# Design review of an antibody Fv against a PilX domain protein

The target is the type 4 fimbrial biogenesis protein PilX N-terminal domain-containing protein from a Deltaproteobacteria bacterium.

Target sequence: MTAIGLLSIVLLGTAVGADRATRFTEYSKTAATALTLVQDESEQLMAAAAGSAALAAGAHGDASNPITSTGAAGGTYTRTWTVTSNSPTAGLLSINVQVAWNLYGSDYNVNQVVIRCTSAC

Starting Fv, numbered sequentially along each chain: VH: EVQLVESGGGLVQPGGSLRLSCVASGFTIRYYWMNWVRQAPGKGLEWLSYIDVAGTLIYYADSVKGRFTISRDNAKNSMYLQMNSLRAEDTAVYYCVRITFTNTDRGTVPKMDSWGQGTLVTVSS VL: DIVMTQSPLSLPVTPGEPASISCRSSQSLLDGGVTLLDWYLQKPGQSPQLLIYLASNRESGVPDRFSGSGSGTDFTLKISRVEAEDVGVYYCMQNDPPYTFGQGTRLEIK

Backbone model:
């Protein structure tokens, strides 16, 4: 009876510890993926030609949202960006790129703000 | 089937407050930006606000900025509009609207593809 | 804010005949090679529904008798053969925040 009680406590404690470690590992993987997706879009927006549709003022997003880790349809990541003209000053665009996802019932997001010239600086 | 159902409309006096709710079914709102749009009786449409999937990027029309607050609860599949300091000109049917992004050039433009049935707010003495 | 002006405001049409609705913006809606103009239909007693996005693209489920055209500041929605189910108020909307709508065009069967 005492040995069974001690074994039950050890088994429950081990199961809780393993579940939390698994959740932290999955968060680390999904956050790294989300950051890669943010950086990919930020690079494309920085390299985009002046007057590109992706640089128009206002809200934008991947047409395939929610996207996979590679940007294909059918994933769990939502990638959007918002362009503000004449920010922080005239002649510049301020672009906030966001990737959001849900893991274990909690919502997460990462953002990156990049600034570029509207045309030639 | 994609559905959006607004609730919480009613009669309120000027200067009063009201909270509208929008519950989605047939899809999860956590992947979509959401809008509020209103229509005064016998009048045209007026866009009010949008909110991103995380609730961190929010934009308001000047007519409601500072008085209305949009919010969302992705776990309850719901969006809200808190309306304070209500005025007679706020009398309208209020629609909850889903945004998707479309454009063959990287999905750069939103479209309002799904609308709720609306809830009537009347601001009158 | 970008002002959207529709004409006519009321459009009685005989069934089977074409209809044309104009929308004009106070500034160009061409941005990055796309035209930021959408069309909505609000049928009697219903909420609005998207018909046309980016000036000329039909939303899924919209009959091919609806077409949109225009660029810059002048836009047109055409219905090649009006049917009874097409009755309602048509709105154009410009898609650069803050979003703004035209005043609406009421299409009726005469």
């Amino acid at each position: 009876m005492t040995a069974i009680g001690l074994l039950s406590i050890v088994l429950l404690g081990t199961a809780v510890g393993a579940d939390r470690a698994t959740r932290f590992t999955e968060y680390s993987k999904t956050a790294a993926t989300a950051l890669t997706l943010v950086q990919d879009e930020s690079e494309q927006l920085m390299a985009a030609a002046a007057g590109s549709a992706a640089l128009a003022a206002g809200a934008h997003g991947d047409a395939s949202n929610p996207i996979t880790s590679t940007g294909a349809a059918g994933g769990t990541y939502t990638r959007t960006w918002t362009v503000t003209s004449n920010s922080p000053t005239a002649g510049l665009l301020s672009i906030n790129v966001q990737v959001a996802w849900n893991l274990y019932g909690s919502d997460y997001n990462v953002n990156q703000v990049v600034i570029r010239c509207t045309s030639a600086c | 089937e994609v559905q959006l159902v607004e609730s919480g409309g009613g009669l309120v006096q000027p200067g009063g407050s009201l909270r509208l709710s929008c519950v989605a079914s047939g899809f999860t709102i956590r992947y979509y930006w959401m809008n509020w749009v209103r229509q005064a009786p016998g009048k045209g449409l007026e866009w009010l606000s949008y909110i991103d999937v995380a609730g961190t990027l929010i934009y308001y029309a000047d007519s409601v900025k500072g008085r209305f607050t949009i919010s969302r609860d992705n776990a309850k599949n719901s969006m809200y509009l808190q309306m304070n300091s209500l005025r007679a000109e706020d009398t309208a049917v209020y629609y909850c609207v889903r945004i998707t992004f479309t454009n063959t050039d990287r999905g750069t433009v939103p479209k309002m593809d799904s609308w709720g049935q609306g809830t009537l707010v009347t601001v009158s003495s | 804010d970008i002002v959207m002006t529709q004409s006519p405001l009321s459009l009685p049409v005989t069934p089977g005949e074409p209809a044309s609705i104009s929308c004009r913006s106070s500034q160009s809606l061409l941005d990055g090679g796309v035209t930021l103009l959408d069309w909505y239909l609000q049928k009697p007693g219903q909420s609005p529904q998207l018909l046309i996005y980016l000036a000329s693209n039909r939303e899924s489920g919209v009959p091919d008798r609806f077409s949109g055209s225009g660029s810059g500041t002048d836009f047109t929605l055409k219905i090649s053969r009006v049917e009874a189910e097409d009755v309602g108020v048509y709105y154009c909307m410009q898609n650069d925040p803050p979003y703004t709508f035209g005043q609406g065009t009421r299409l009726e069967i005469k």

Every structure and binding effect below is computed by a structure prediction model, so each is a plausible guess and none is a measurement.

1. The first mutant combines VH Y31P in CDR-H1 with VH A54S in CDR-H2, and scores far below the starting design. Originally VH Y31 rests against target P66 and T76, and VH A54 against target N109; the mutant cannot be placed reliably on the target. Proline removes an aromatic surface and restricts the backbone, which seems more disruptive than adding a serine hydroxyl, but the effects are not separated. The starting design remains the current lead.

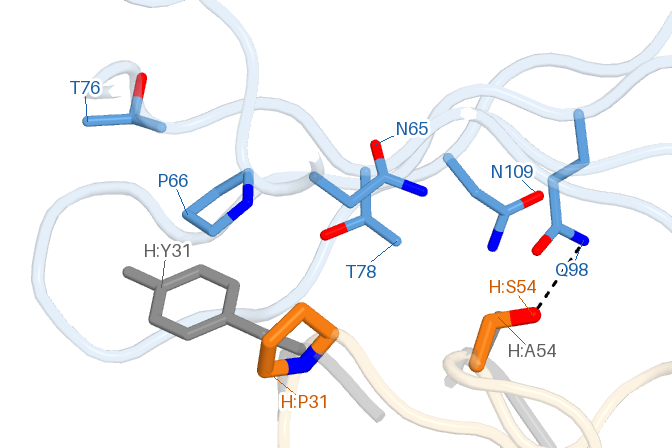
VH Y31P and VH A54S, with old side chains in gray, new ones in orange, and target N65, P66, T76, T78, Q98 and N109 in blue. The close-ups each come from a single predicted structure, whose polar contacts are dashed; the text follows the consensus of the predictions, so the two can differ.

2. With VH T108Y in CDR-H3 and VL D31E in CDR-L1, predicted affinity falls sharply. In the current lead, the backbone of VH T108 hydrogen-bonds to target H60, and VL D31 lies against target A56. The mutant has no dependable binding geometry. A tyrosine ring may be too large where the loop runs so close to the target, though the longer acid could also contribute. Neither swap is kept.

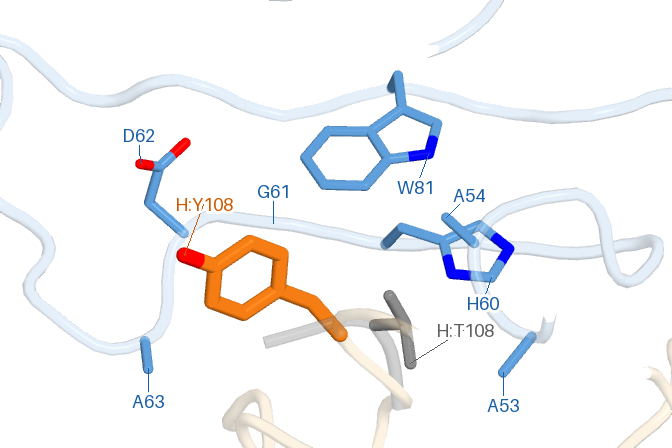
VH T108Y beside target A53, A54, H60, G61, D62, A63 and W81.

3. VL Y99F, alone in CDR-L3, is expected to hurt binding and is dropped. The tyrosine only grazes target A59, yet removing its hydroxyl leaves the placement of the Fv uncertain. So slight a contact does not explain the result; the hydroxyl may help organize the antibody's own loops.

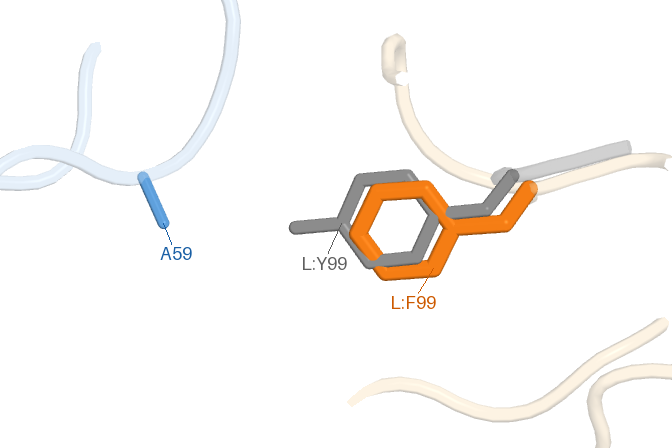
VL Y99F next to target A59.

4. Pairing VH F101E with VH T108N in CDR-H3 is predicted to be severely damaging. VH F101 normally covers target A59, H60, G61 and T80, while VH T108 bonds to target H60 through its backbone. No credible complex emerges for the mutant. Burying a carboxylate on this largely uncharged strand surface is a likely cost, although the asparagine may share the blame. The current lead stands.

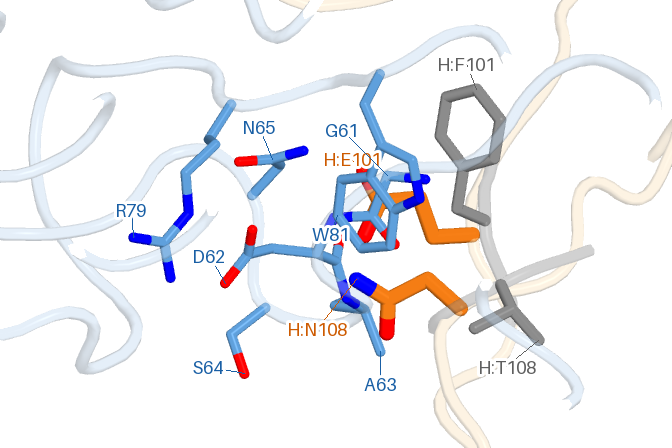
VH F101E and VH T108N laid onto the earlier design's pose, with target G61, D62, A63, S64, N65, R79 and W81.

5. The mutant carrying VH L57Y in CDR-H2 and VL N95K in CDR-L3 is superior by the score and becomes the current lead. VH L57 merely brushes target T82, N96 and Q98, whereas the tyrosine both packs against target N96 and hydrogen-bonds to it. A ring with a polar tip suits an exposed amide. VL position 95 has no consistent target contact before or after, so the tyrosine is the more visible explanation, but an indirect contribution from the lysine remains possible.

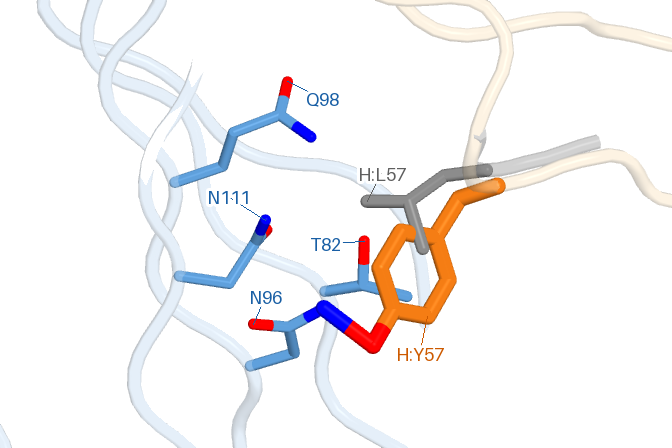
VH L57Y among target T82, N96, Q98 and N111.

6. On its own, VH V53L in CDR-H2 scores far below the current lead and is discarded. Valine sits against target T78, and with leucine the model finds no convincing way to dock the Fv. Both are hydrophobic, so shape is the probable issue: the short, beta-branched valine may fit where a longer side chain shifts the loop.

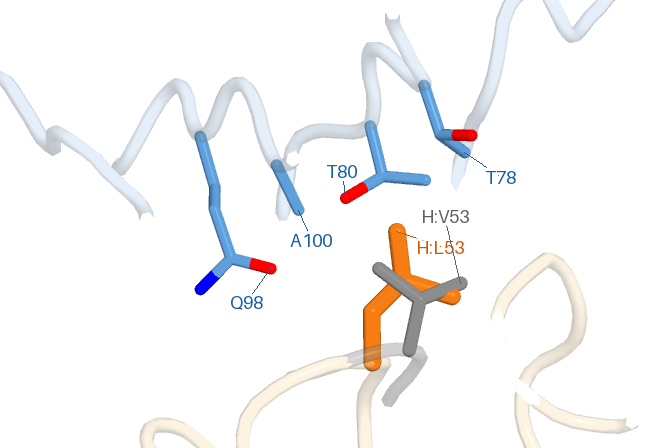
VH V53L facing target T78, T80, Q98 and A100.

7. VH Y57N together with VH F101L is predicted to be tolerated, scoring about level with the current lead, which stays. The asparagine preserves the hydrogen bond to target N96 without the ring's packing. The leucine still covers target A59 and H60 but gives up G61 and T80, and VH W33 shifts its packing from target T80 to T82. Unless the swaps offset each other, a hydrogen-bonding group at VH 57 and a hydrophobe at VH 101 seem to supply much of what the aromatics do.

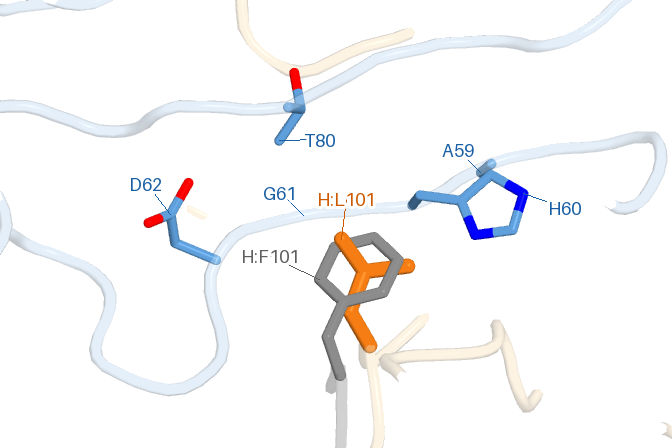
VH F101L over target A59, H60, G61, D62 and T80.

8. VL D31Y and VL K95L come next, and predicted affinity rises greatly. The tyrosine lies on target A56 as the aspartate does, and the leucine just reaches target A57, where lysine makes no lasting contact. VL P97 gains packing on target A57, while VL G32 loses its backbone hydrogen bond to target A53. Replacing charges with less polar surfaces plausibly suits this alanine-rich stretch, though neither swap can take the credit alone. Both enter the current lead.

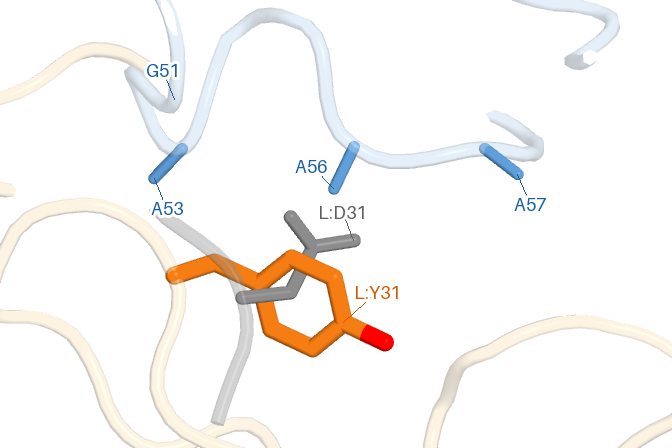
VL D31Y near target G51, A53, A56 and A57.

9. Combining VH V53L with VH G107D in CDR-H3 gives a mutant that is inferior by the score. Locally, contacts grow: the leucine reaches target T80 as well as T78, and the aspartate hydrogen-bonds to target S52 and packs against A53, whereas glycine only skims target A54. VL Y31 also picks up target A53. However, VH Y31 loses target P66, VH A54 loses target N109, and VH T56 no longer bonds to target Q98. This fits the idea that leucine displaces its neighbors, and shows how local gains can accompany losses elsewhere. Neither swap is retained.

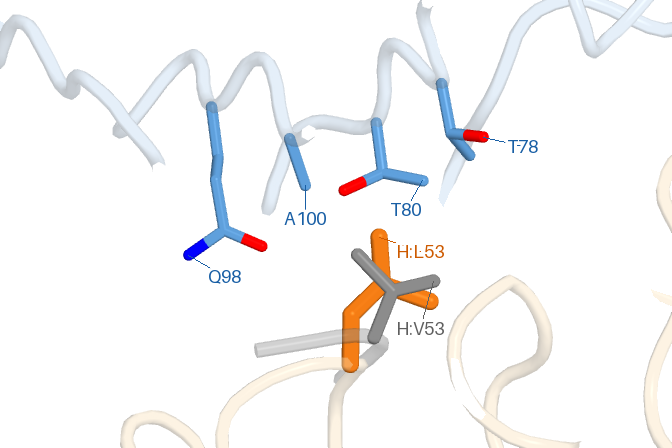
VH V53L with target T78, T80, Q98 and A100 around it.

10. VH A54H with VL G32Q in CDR-L1 is expected to hurt binding, so the current lead is unchanged. The histidine trades target N109 for A100, D107 and Y108, and VH V53 comes away from target T78. VL G32, whose backbone now bonds to that of target G51, gives way to a glutamine that bonds to the backbone of target A50 and leans on G51 and S52. The larger residues find new partners, but perhaps at the expense of the close approach that small ones allow.

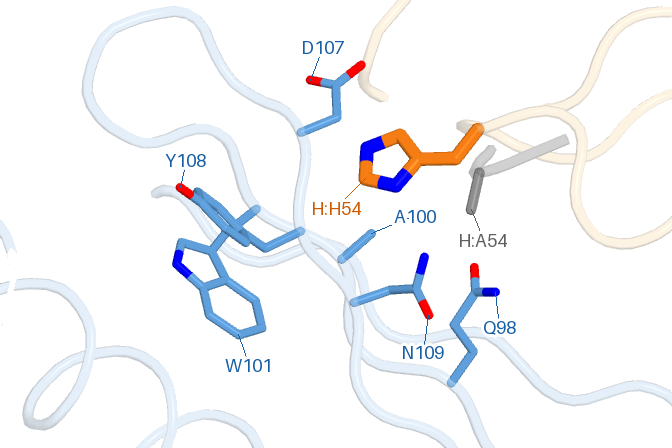
VH A54H alongside target Q98, A100, W101, D107, Y108 and N109.

11. When VH V53Q is paired with VL Y99K, predicted affinity falls steeply and both are rejected. The valine's packing on target T78 and the tyrosine's glancing contact with target A59 give way to a complex too uncertain to read. Glutamine is longer and more polar than valine, and lysine replaces a ring with a flexible charge. Either could be responsible, since even conservative swaps score lower at both positions.

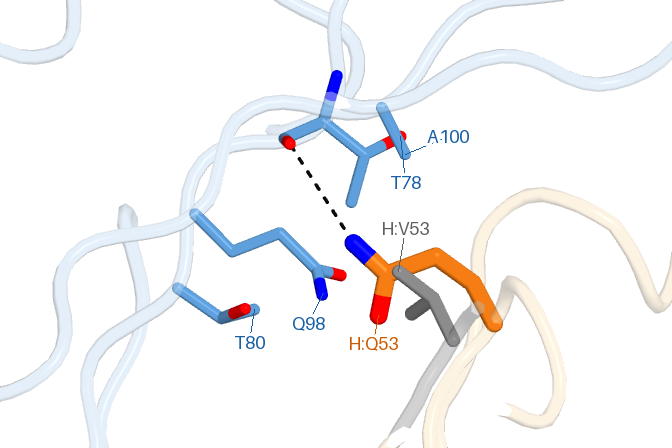
VH V53Q opposite target T78, T80, Q98 and A100.

12. The mutant with VH F101E and VL G32W is far inferior by the score and is set aside. The current lead uses these positions to cover the patch around target A59 and to bond with the backbone of target G51; the mutant has no trustworthy docked arrangement. Glutamate again accompanies a large drop, but again has a partner, and tryptophan in place of glycine could well crowd CDR-L1.

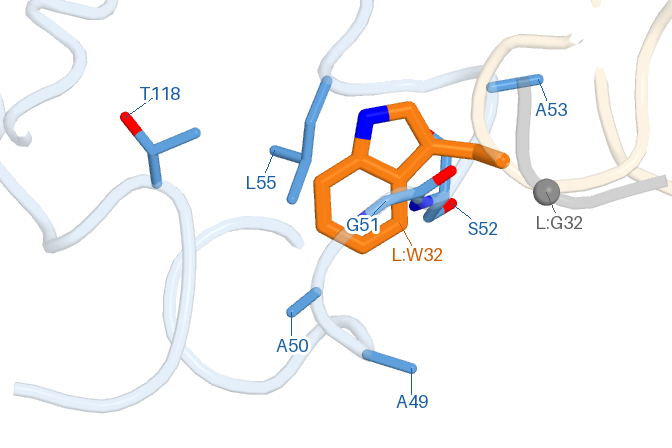
VL G32W superimposed on the earlier design's pose, with target A49, A50, G51, S52, A53, L55 and T118.

13. VL D96W in CDR-L3 leaves predicted affinity essentially unchanged and is not adopted. The aspartate hardly reaches target A57, whereas tryptophan lies across target A56 and A57, and VL Y31 adds contacts with target G51 and S52. There appears to be room for a large ring here, but the contacts do not explain why the extra packing brings no gain.

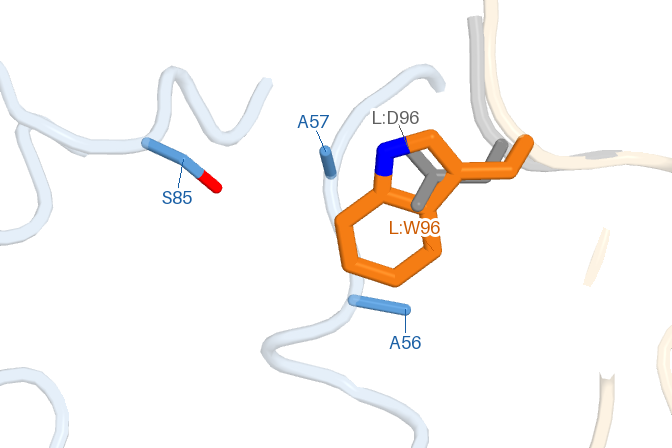
VL D96W beside target A56, A57 and S85.

14. The single swap VL Y99S is predicted to be strongly damaging, and the tyrosine stays. Serine loses only a marginal contact with target A59, too little to account for the drop. Taken with the phenylalanine and lysine mutants, this suggests that the whole tyrosine, ring and hydroxyl, supports the binding site, perhaps where VH meets VL.

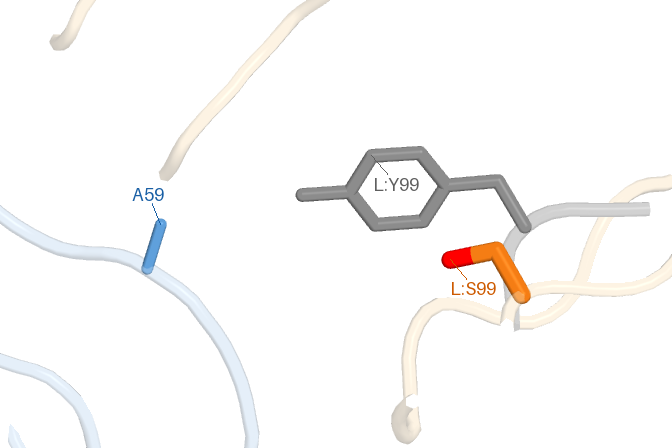
VL Y99S with target A59.

15. VH W33M in CDR-H1, joined by the reversion VL Y31D, scores below the current lead and is not carried forward. Methionine keeps the contact with target A59 but loses the tryptophan's packing and hydrogen bond at target T80, and VH F101 slips off target A59. The aspartate still touches target A56. Losing the indole, which is both a flat surface and a hydrogen-bond donor, may be costly, as may returning a charge to the alanine patch.

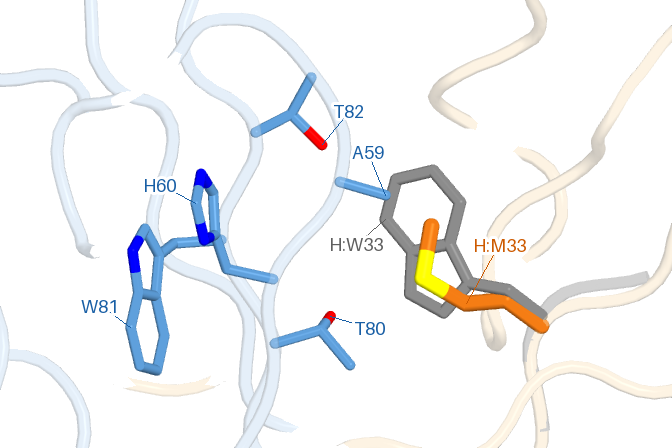
VH W33M against target A59, H60, T80, W81 and T82.

16. VH R106G in CDR-H3 is predicted to be advantageous and joins the current lead. In the starting design, this arginine forms a salt bridge with target E41 and a hydrogen bond with Q44, but by this stage it bonds through its backbone, to target S52, A53 and A54. Glycine keeps only the backbone bond to target A54, while VH F101 loses target T80 and VH N103 loses target A63. The contacts therefore do not explain the gain. Glycine may relax the loop or remove a charge that no longer has a partner.

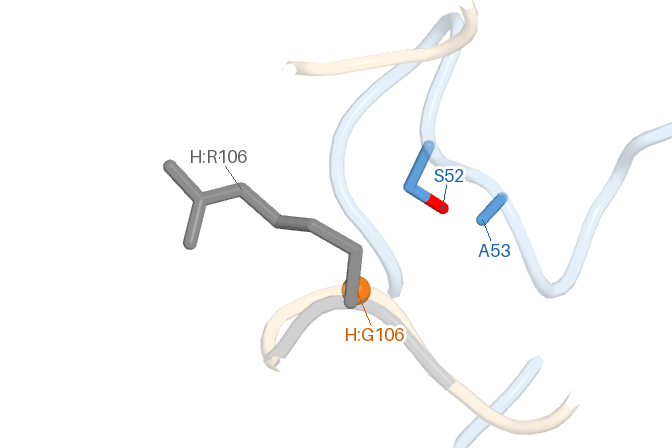
VH R106G near target S52 and A53.

17. With VL V34Y in CDR-L1, predicted affinity falls, and valine is retained. Both side chains rest on target A53, and VH F101 regains target T80 in the mutant, so no lost contact accounts for the result. A small alanine may simply offer a bulky ring little more than it offers valine.

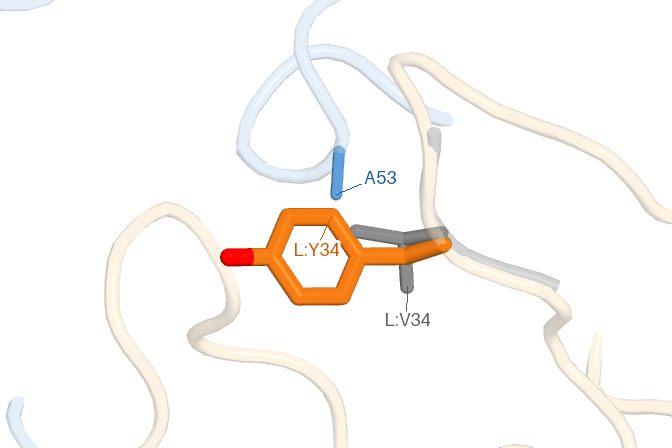
VL V34Y next to target A53.

The best design overall is mutant 16, which carries VH L57Y, VH R106G, VL D31Y and VL N95L relative to the start. It scores far above the starting design, and its interface is predicted with confidence.

Final Fv: VH: EVQLVESGGGLVQPGGSLRLSCVASGFTIRYYWMNWVRQAPGKGLEWLSYIDVAGTYIYYADSVKGRFTISRDNAKNSMYLQMNSLRAEDTAVYYCVRITFTNTDGGTVPKMDSWGQGTLVTVSS VL: DIVMTQSPLSLPVTPGEPASISCRSSQSLLYGGVTLLDWYLQKPGQSPQLLIYLASNRESGVPDRFSGSGSGTDFTLKISRVEAEDVGVYYCMQLDPPYTFGQGTRLEIK

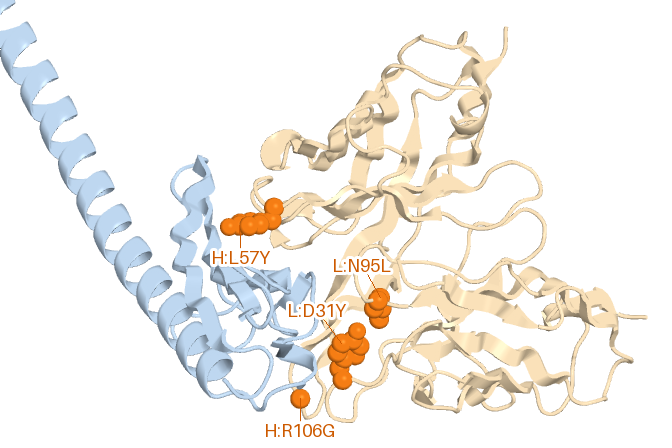
The whole final complex, with the target in pale blue, the Fv in pale orange and side chains that differ from the start as orange spheres.

On the target's strands, the predictions favor hydrophobic cover bordered by hydrogen bonds. VH W33, Y50 and F101 gather around target A59, with the tryptophan also bonding to target T80. VH 101 appears to need a hydrophobe, with leucine tolerated in a paired swap, and VH 53 suits a compact valine against target T78. VH D52 and T56 bond to target Q98, and VH 57 suits a side chain that can bond to target N96, such as tyrosine or perhaps asparagine. VH Y31 rests on target P66 and VH R30 pairs with target D107, although VH R30, Y50, D52 and T56 are never varied.

Along target G51 to G61, the predictions favor uncharged packing and close backbone approach. VL Y31, V34 and P97 cover target A53, A56, A57 and G58, with VL L95 nearby. Glycines at VL 32 and VH 106 bond to the target backbone, and VH T108 holds target H60 and G61. VL Y99 is best preserved despite its slight contact.

The clearest things to avoid, from single swaps, are leucine at VH 53, tyrosine at VL 34, and phenylalanine or serine at VL 99. Paired swaps also argue, less directly, against acids at VH 101 and VL 31, proline at VH 31, loss of VH W33, and bulk at VH 54, VH 108 or VL 32. Extra contacts alone do not reliably raise predicted affinity for this target.